Interviewer: The target is a response regulator from a Chloroflexota bacterium, possibly just one domain: MTTLLYVEDHPPARLLMQAIIAELTDCELITAESGAAARALLTQHTPDLYIIDLDLPDTDGLALAAALTQTHAAPVILVSAYAEAIQTDQFTHSDYVYLAKPLDPDDVAAAVRRALARH

The starting minibinder is: PRGSPEERARNRRRFRELAEEADEAAEEDPDRYREGLEEAAEIYGVPAEDVIAYFRRERAIRLERARQ

This is the structural model for those sequences.
């Protein structure tokens, strides 16, 4: 069973991601409403992939990605409502996949499959 | 889930395109905008009020970021 951890503080967004993952993938999705909650889940779970909203109210999403992967290494997908194409260096971490909101269900499923295939 | 897999995929693409242009649709035809979000909610299996709240918040974040 492949387990994804989605860190997202907005309940409608968590509900939408659960619907997307259930419809388009065979993965199990666990969700966390904050960076603190995500760290707590790692004591009980070993996710195969992280999906992290950059627009979290309690922490920097990039800092959270670094902290979670340091605890348990897995590929990362970053998600943001502000989809301005980075001017290269800010989002040139070649290890991370980037998705823009509003989420396109097919793009989410493809990103998950690609990230897992590289791992 | 309603319809064939191909029909569902076409519906998701159609409603994604509508949602991406939601600001223009809301200004030109508020009823069409709301119908598009309600249809998207059916495709995702999510209550319409949650889809509306989702798009509203994401737009607000985009506008705030653009001002910075």
């Amino acid at each position: 069973m492949t387990t994804l951890l989605y860190v997202e503080d907005h309940p409608p967004a968590r509900l939408l991601m659960q619907a997307i993952i259930a419809e388009l993938t065979d993965c199990e999705l666990i969700t966390a409403e904050s960076g603190a909650a995500a760290r707590a889940l790692l004591t009980q779970h070993t996710p195969d992939l992280y999906i992290i909203d950059l627009d979290l109210p309690d922490t920097d999403g990039l800092a959270l990605a670094a902290a979670l992967t340091q605890t348990h290494a897995a590929p990362v997908i970053l998600v943001s409502a502000y989809a301005e194409a980075i001017q290269t260096d800010q989002f040139t971490h070649s290890d991370y996949v980037y998705l823009a909101k509003p989420l396109d269900p097919d793009d989410v499923a493809a990103a998950v499959r690609r990230a897992l295939a590289r791992h | 889930p309603r319809g064939s897999p191909e029909e569902r995929a076409r519906n998701r693409r159609r409603f994604r395109e509508l949602a991406e242009e939601a600001d223009e649709a809301a200004e030109e035809d508020p009823d069409r905008y709301r119908e598009g979000l309600e249809e998207a909610a059916e495709i995702y299996g999510v209550p319409a009020e949650d889809v509306i709240a989702y798009f509203r918040r994401e737009r607000a974040i985009r506008l705030e970021r653009a001002r910075q």

Designer: The structures and binding effects here may be plausible, but all are computed rather than measured.

Interviewer: What does the binder substitution Y54→F do?

Designer: It ranks about level with the starting design, which remains our reference. Y54, on binder helix 3, rests against the target's A13, L16 and P102 and hydrogen-bonds to the L103 backbone. Phenylalanine lacks the hydroxyl and keeps no lasting contact, and the binder sits differently. These contacts don't explain the tie.

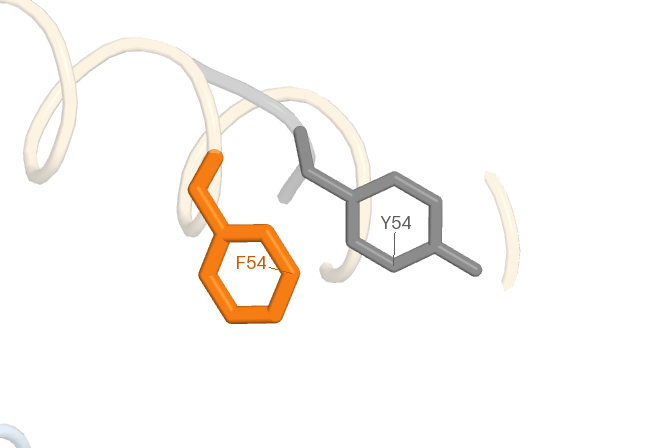
Y54→F with the old binder laid onto the new pose, the old side chain gray and the new orange; target residues, blue in close-ups, are too distant to appear. In every panel, a dashed line is a polar contact in that particular model; the text counts only contacts that most of the models share.

Interviewer: What about R12→K/Y54→H/F55→Y?

Designer: That ranks lower. In the reference, R12 on helix 1 forms a salt bridge with target D106, while Y54 and F55 share the target's P102. The variant has no reliable placement, so its contacts are unknown and no single substitution can be blamed.

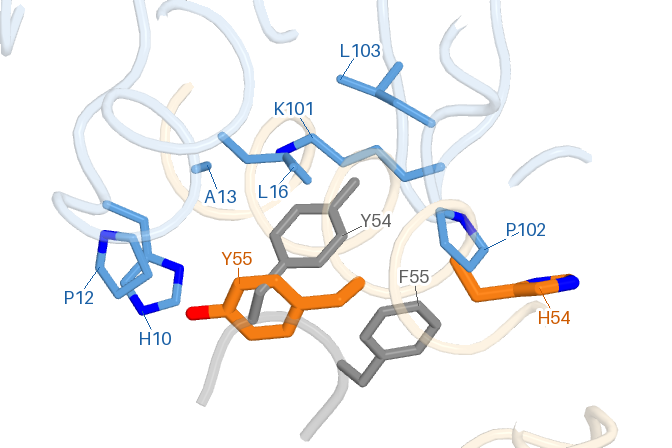
Y54→H and F55→Y laid onto the reference pose, with target L16, P102 and L103.

Interviewer: And E58→Y alone?

Designer: It is predicted to bind more weakly. E58, on helix 3, lies against target K101 and pairs with its charge. Tyrosine is neutral and much bulkier, and either property could explain why the docking becomes uncertain.

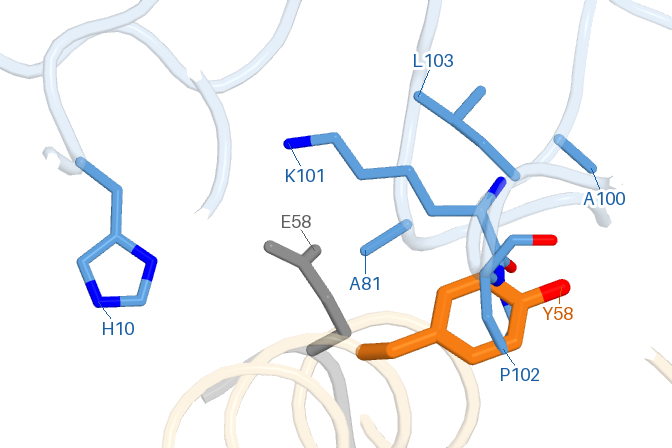
E58→Y laid onto the reference pose, with target A81, K101 and P102.

Interviewer: How does Y44→F/R57→K/E58→D fare?

Designer: It is predicted to destabilize the complex, leaving no dependable pose. Y44 on helix 2 normally touches target P105, and R57 on helix 3 bridges to D9 and leans on H10. The charges survive, but lysine and aspartate are shorter and may miss their partners. Y44's lost hydroxyl could also matter.

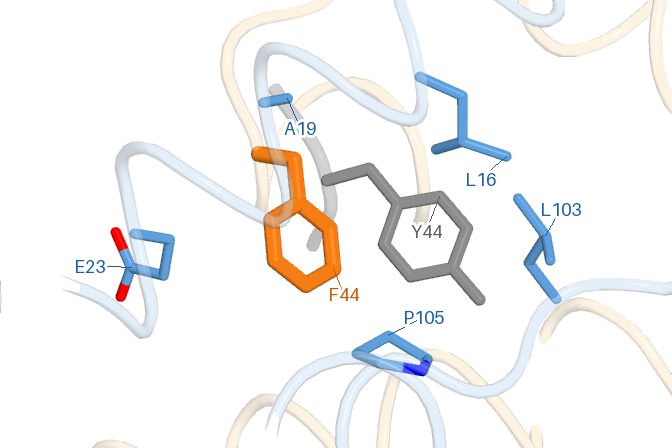
Y44→F, with target E23, L103 and P105.

Interviewer: What happens with D50→S/Y54→F/E58→Q?

Designer: It ranks lower, with its placement unresolved. D50, on helix 3, sits against target P12 and L15. Serine shrinks that side chain, while glutamine removes the charge facing K101. Y54→F was tolerated alone, which points to the other substitutions or the combination.

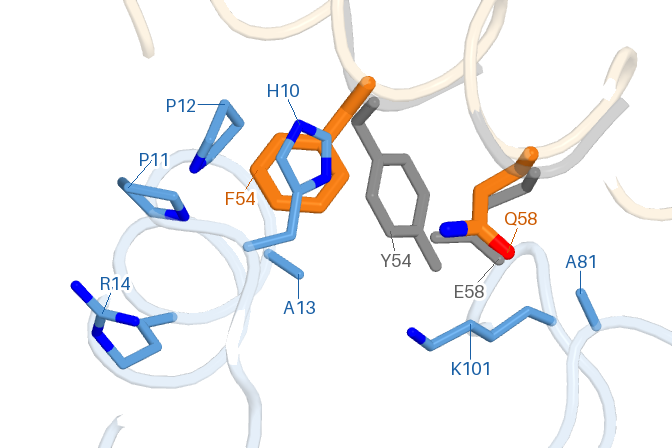
Y54→F and E58→Q laid onto the reference pose, with target H10, A13 and K101.

Interviewer: And R12→Q/R16→F/F55→I?

Designer: Weaker binding is predicted. The two helix 1 arginines pair with target D106 and D104, and neither replacement can form a salt bridge. Isoleucine also removes the ring beside P102. Any of these losses might account for the ill-defined complex.

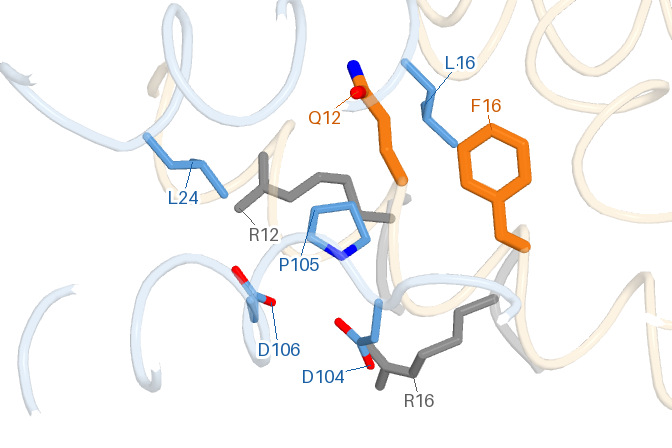
R12→Q and R16→F laid onto the reference pose, with target D104, P105 and D106.

Interviewer: What comes of R8→Y/Y44→E/R65→L?

Designer: It falls lower in the ranking, without a convincing pose. R8 on helix 1 pairs with target E23, and R65 on helix 3 pairs with target D55 and touches Y82. Both charges disappear, while an acid replaces the ring against nonpolar P105. Their effects can't be separated.

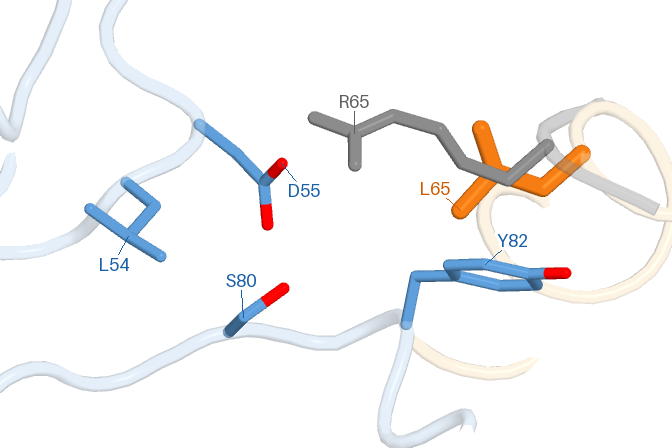
R65→L laid onto the reference pose, with target D55 and Y82.

Interviewer: How about R57→S/I61→F/R62→F?

Designer: This helix 3 set is predicted to destabilize the complex, and no clear arrangement emerges. Serine cannot reproduce R57's salt bridge with target D9. Phenylalanine adds bulk where I61 meets target A81, and another replaces R62 at the interface's edge.

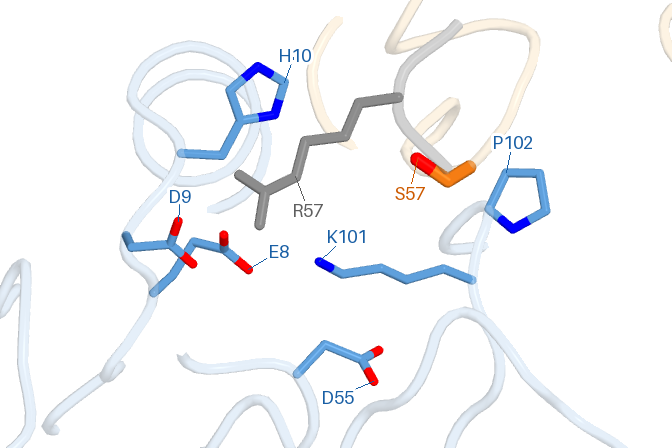
R57→S laid onto the reference pose, with target D9 and H10.

Interviewer: What does R62→F do by itself?

Designer: It too ranks lower and leaves the docking uncertain. R62 only grazes target A81, Y82, K101 and P102, so lost contacts don't readily explain this. Perhaps a rigid, nonpolar ring suits that edge less than a flexible, charged chain.

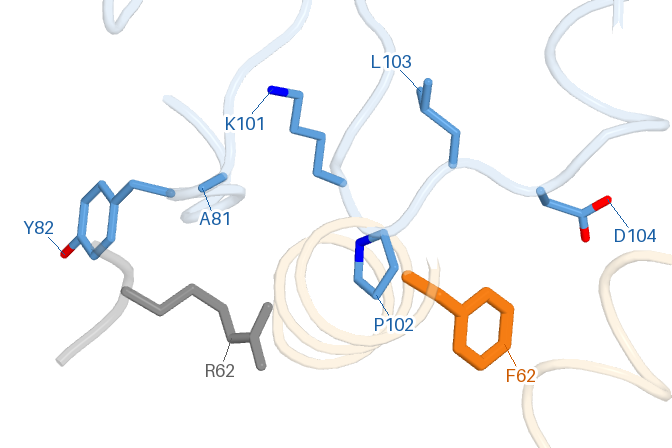
R62→F laid onto the reference pose, with target A81, Y82, K101 and P102.

Interviewer: And R16→Q/R57→K/E58→D?

Designer: It is predicted to bind more weakly, again with no trustworthy pose. Glutamine removes the charge facing target D104, and the partners of D9 and K101 are shortened. R57→K/E58→D has now appeared in two lower-ranked variants, so reach may matter, though both carried another substitution.

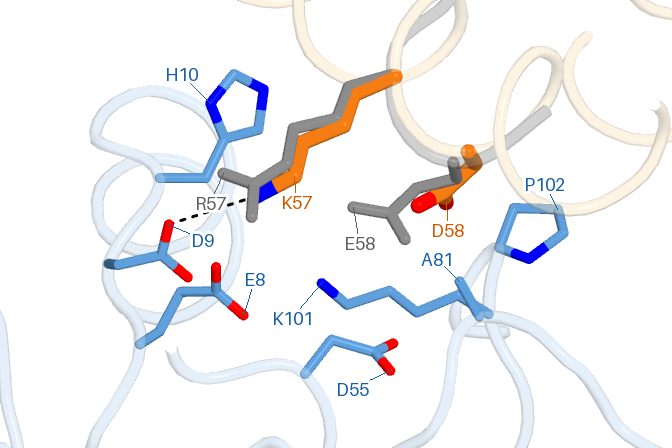
R57→K and E58→D, with target D9, H10 and K101.

Interviewer: What about E58→Q alone?

Designer: The ranking is essentially unchanged, and the starting design stays the reference. Q58 gives up the salt bridge but still lies against target K101 and also touches A81. Given the tyrosine and aspartate variants, glutamate's size and shape may count for more than its charge.

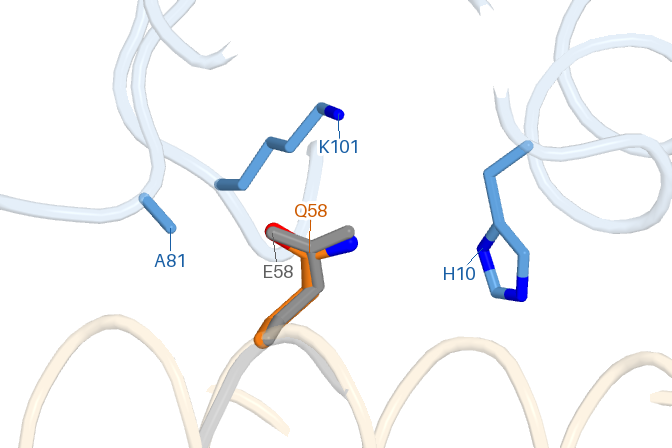
E58→Q, with target H10, A81 and K101.

Interviewer: How does E24→R/D50→A/Y54→H turn out?

Designer: It is predicted to bind far more tightly and becomes the reference. The binder shifts. A50 meets target L16, where D50 met P12 and L15. H54 keeps L16, P102 and the hydrogen bond to the L103 backbone, leaves A13, and packs against K101 and L103. Position 24, on helix 1, has no persistent target contact before or after.

Elsewhere, binder F15 gains target D104, and Y44 gains L24 and D106, while R8's bridge to E23 and I61's contact with A81 disappear. Removing an acid from a nonpolar patch and fitting a smaller ring plausibly improves the seating. Still, no substitution is isolated, and Y54→H also appeared in a lower-ranked combination.

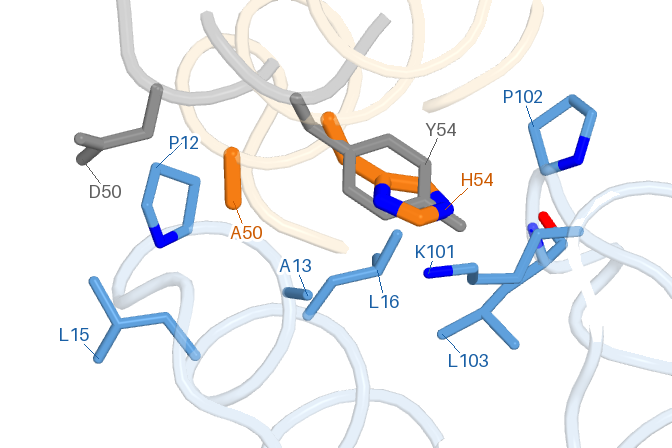
D50→A and Y54→H, with target L15, L16, P102 and L103.

Interviewer: From there, what does F15→Y/V51→A/E58→K do?

Designer: It ranks much lower and has no reliable placement. In the reference, F15 on helix 1 covers target D104 and P105, V51 on helix 3 touches L16, and E58 pairs with K101. The variant adds a hydroxyl, trims a nonpolar contact and sets lysine against lysine. Repulsion is plausible, but any of these could contribute.

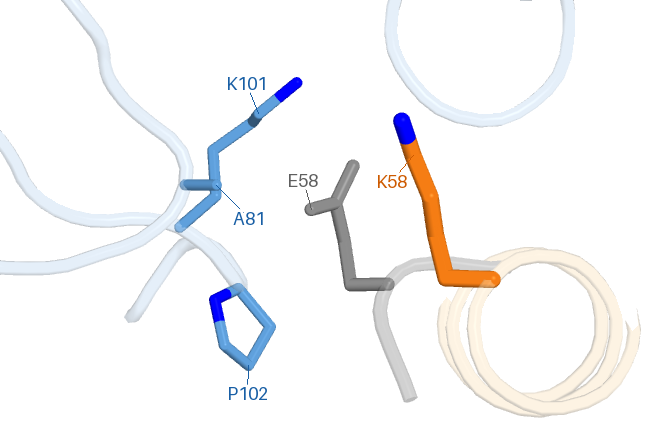
E58→K laid onto the reference pose, with target A81, K101 and P102.

Interviewer: And F55→Y alone?

Designer: Much weaker binding is predicted, and the pose becomes uncertain. F55, on helix 3, rests on target P102, and aromatic rings pack well against proline. Tyrosine adds only a hydroxyl, suggesting little tolerance for extra length or polarity here.

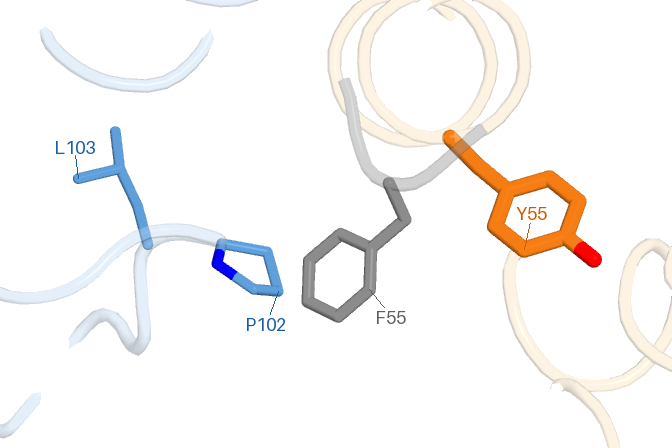
F55→Y laid onto the reference pose, with target P102 and L103.

Interviewer: What happens with G45→N?

Designer: It is predicted to stabilize the complex, and it is carried forward. G45, in the loop between helices 2 and 3, only brushes target E23. Asparagine lies against E23 and hydrogen-bonds to it. An amide donor suits that carboxylate, which probably explains the gain.

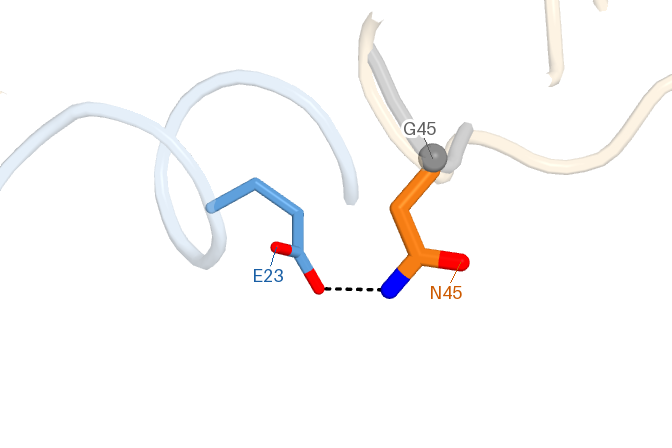
G45→N, with target E23.

Interviewer: How about F55→M?

Designer: It ranks far lower, with no well-defined complex. Methionine is nonpolar but flexible, and offers target P102 no flat face. Together with the tyrosine result and the earlier combination containing isoleucine, this suggests a need for phenylalanine's particular shape.

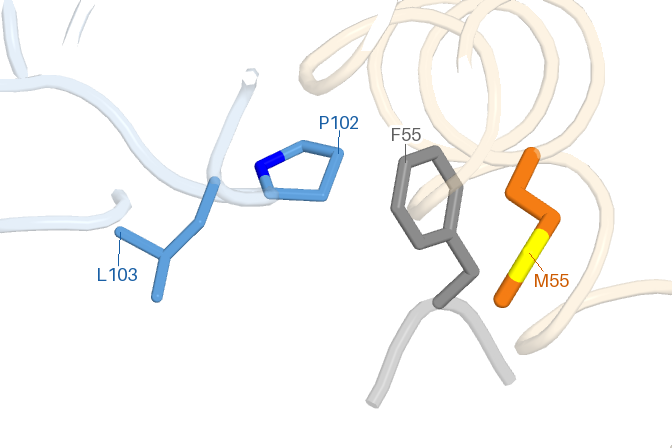
F55→M laid onto the reference pose, with target P102 and L103.

Interviewer: And R12→K alone?

Designer: It is predicted to bind more tightly and becomes the reference. R12 was merely resting against target D106, whereas K12 forms salt bridges with D104 and D107, although binder R16 loses its own bridge to D107. Lysine's compact charged tip may fit better between those acids. Its earlier appearance in a lower-ranked combination, on a different background, gave no sign of this.

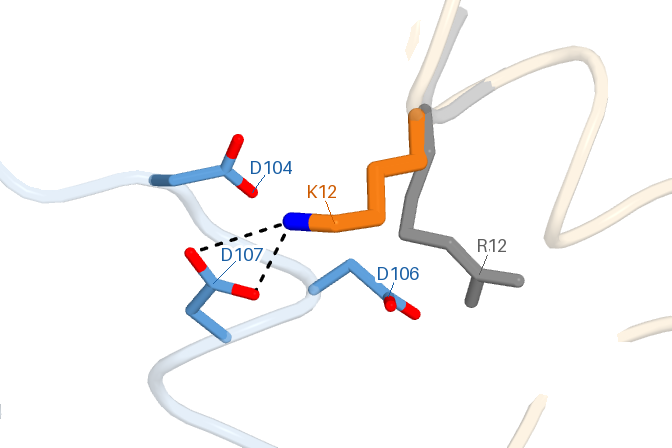
R12→K, with target D104, D106 and D107.

Interviewer: Which design is best overall?

Designer: The one carrying R12→K/E24→R/G45→N/D50→A/Y54→H. It ranks far higher than the start, and its interface is predicted with confidence: PRGSPEERARNKRRFRELAEEADRAAEEDPDRYREGLEEAAEIYNVPAEAVIAHFRRERAIRLERARQ

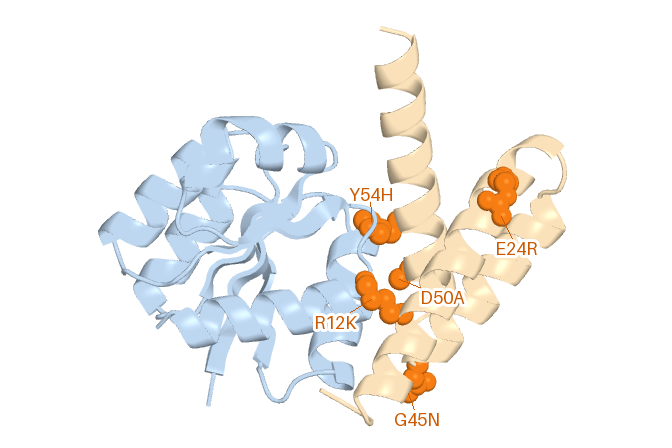
The whole final complex, target pale blue and binder pale orange, with side chains that differ from the start as orange spheres.

Interviewer: So what does this target want from a binder?

Designer: The predictions favor compact nonpolar residues over the target's P12, L15, L16, A19 and I20, supplied by binder V46, P47, A50, V51 and A53. Beside them, H54 hydrogen-bonds to the L103 backbone, though its individual benefit is untested. Rings cover the target's other contacted prolines, with F55 on P102, and F15 and Y44 on P105.

Around that core, they favor complementary polar groups: binder K12 for target D104 and D107, N45 and R2 for E23, R57 for D9, and glutamate at 58 for K101, where glutamine tied on the starting design.

They argue against tyrosine or methionine at binder position 55, tyrosine at 58 and phenylalanine at 62. Less certainly, because the evidence comes from combinations, they discourage an acid at 50, a positive charge at 58, and shortening 57 and 58 together.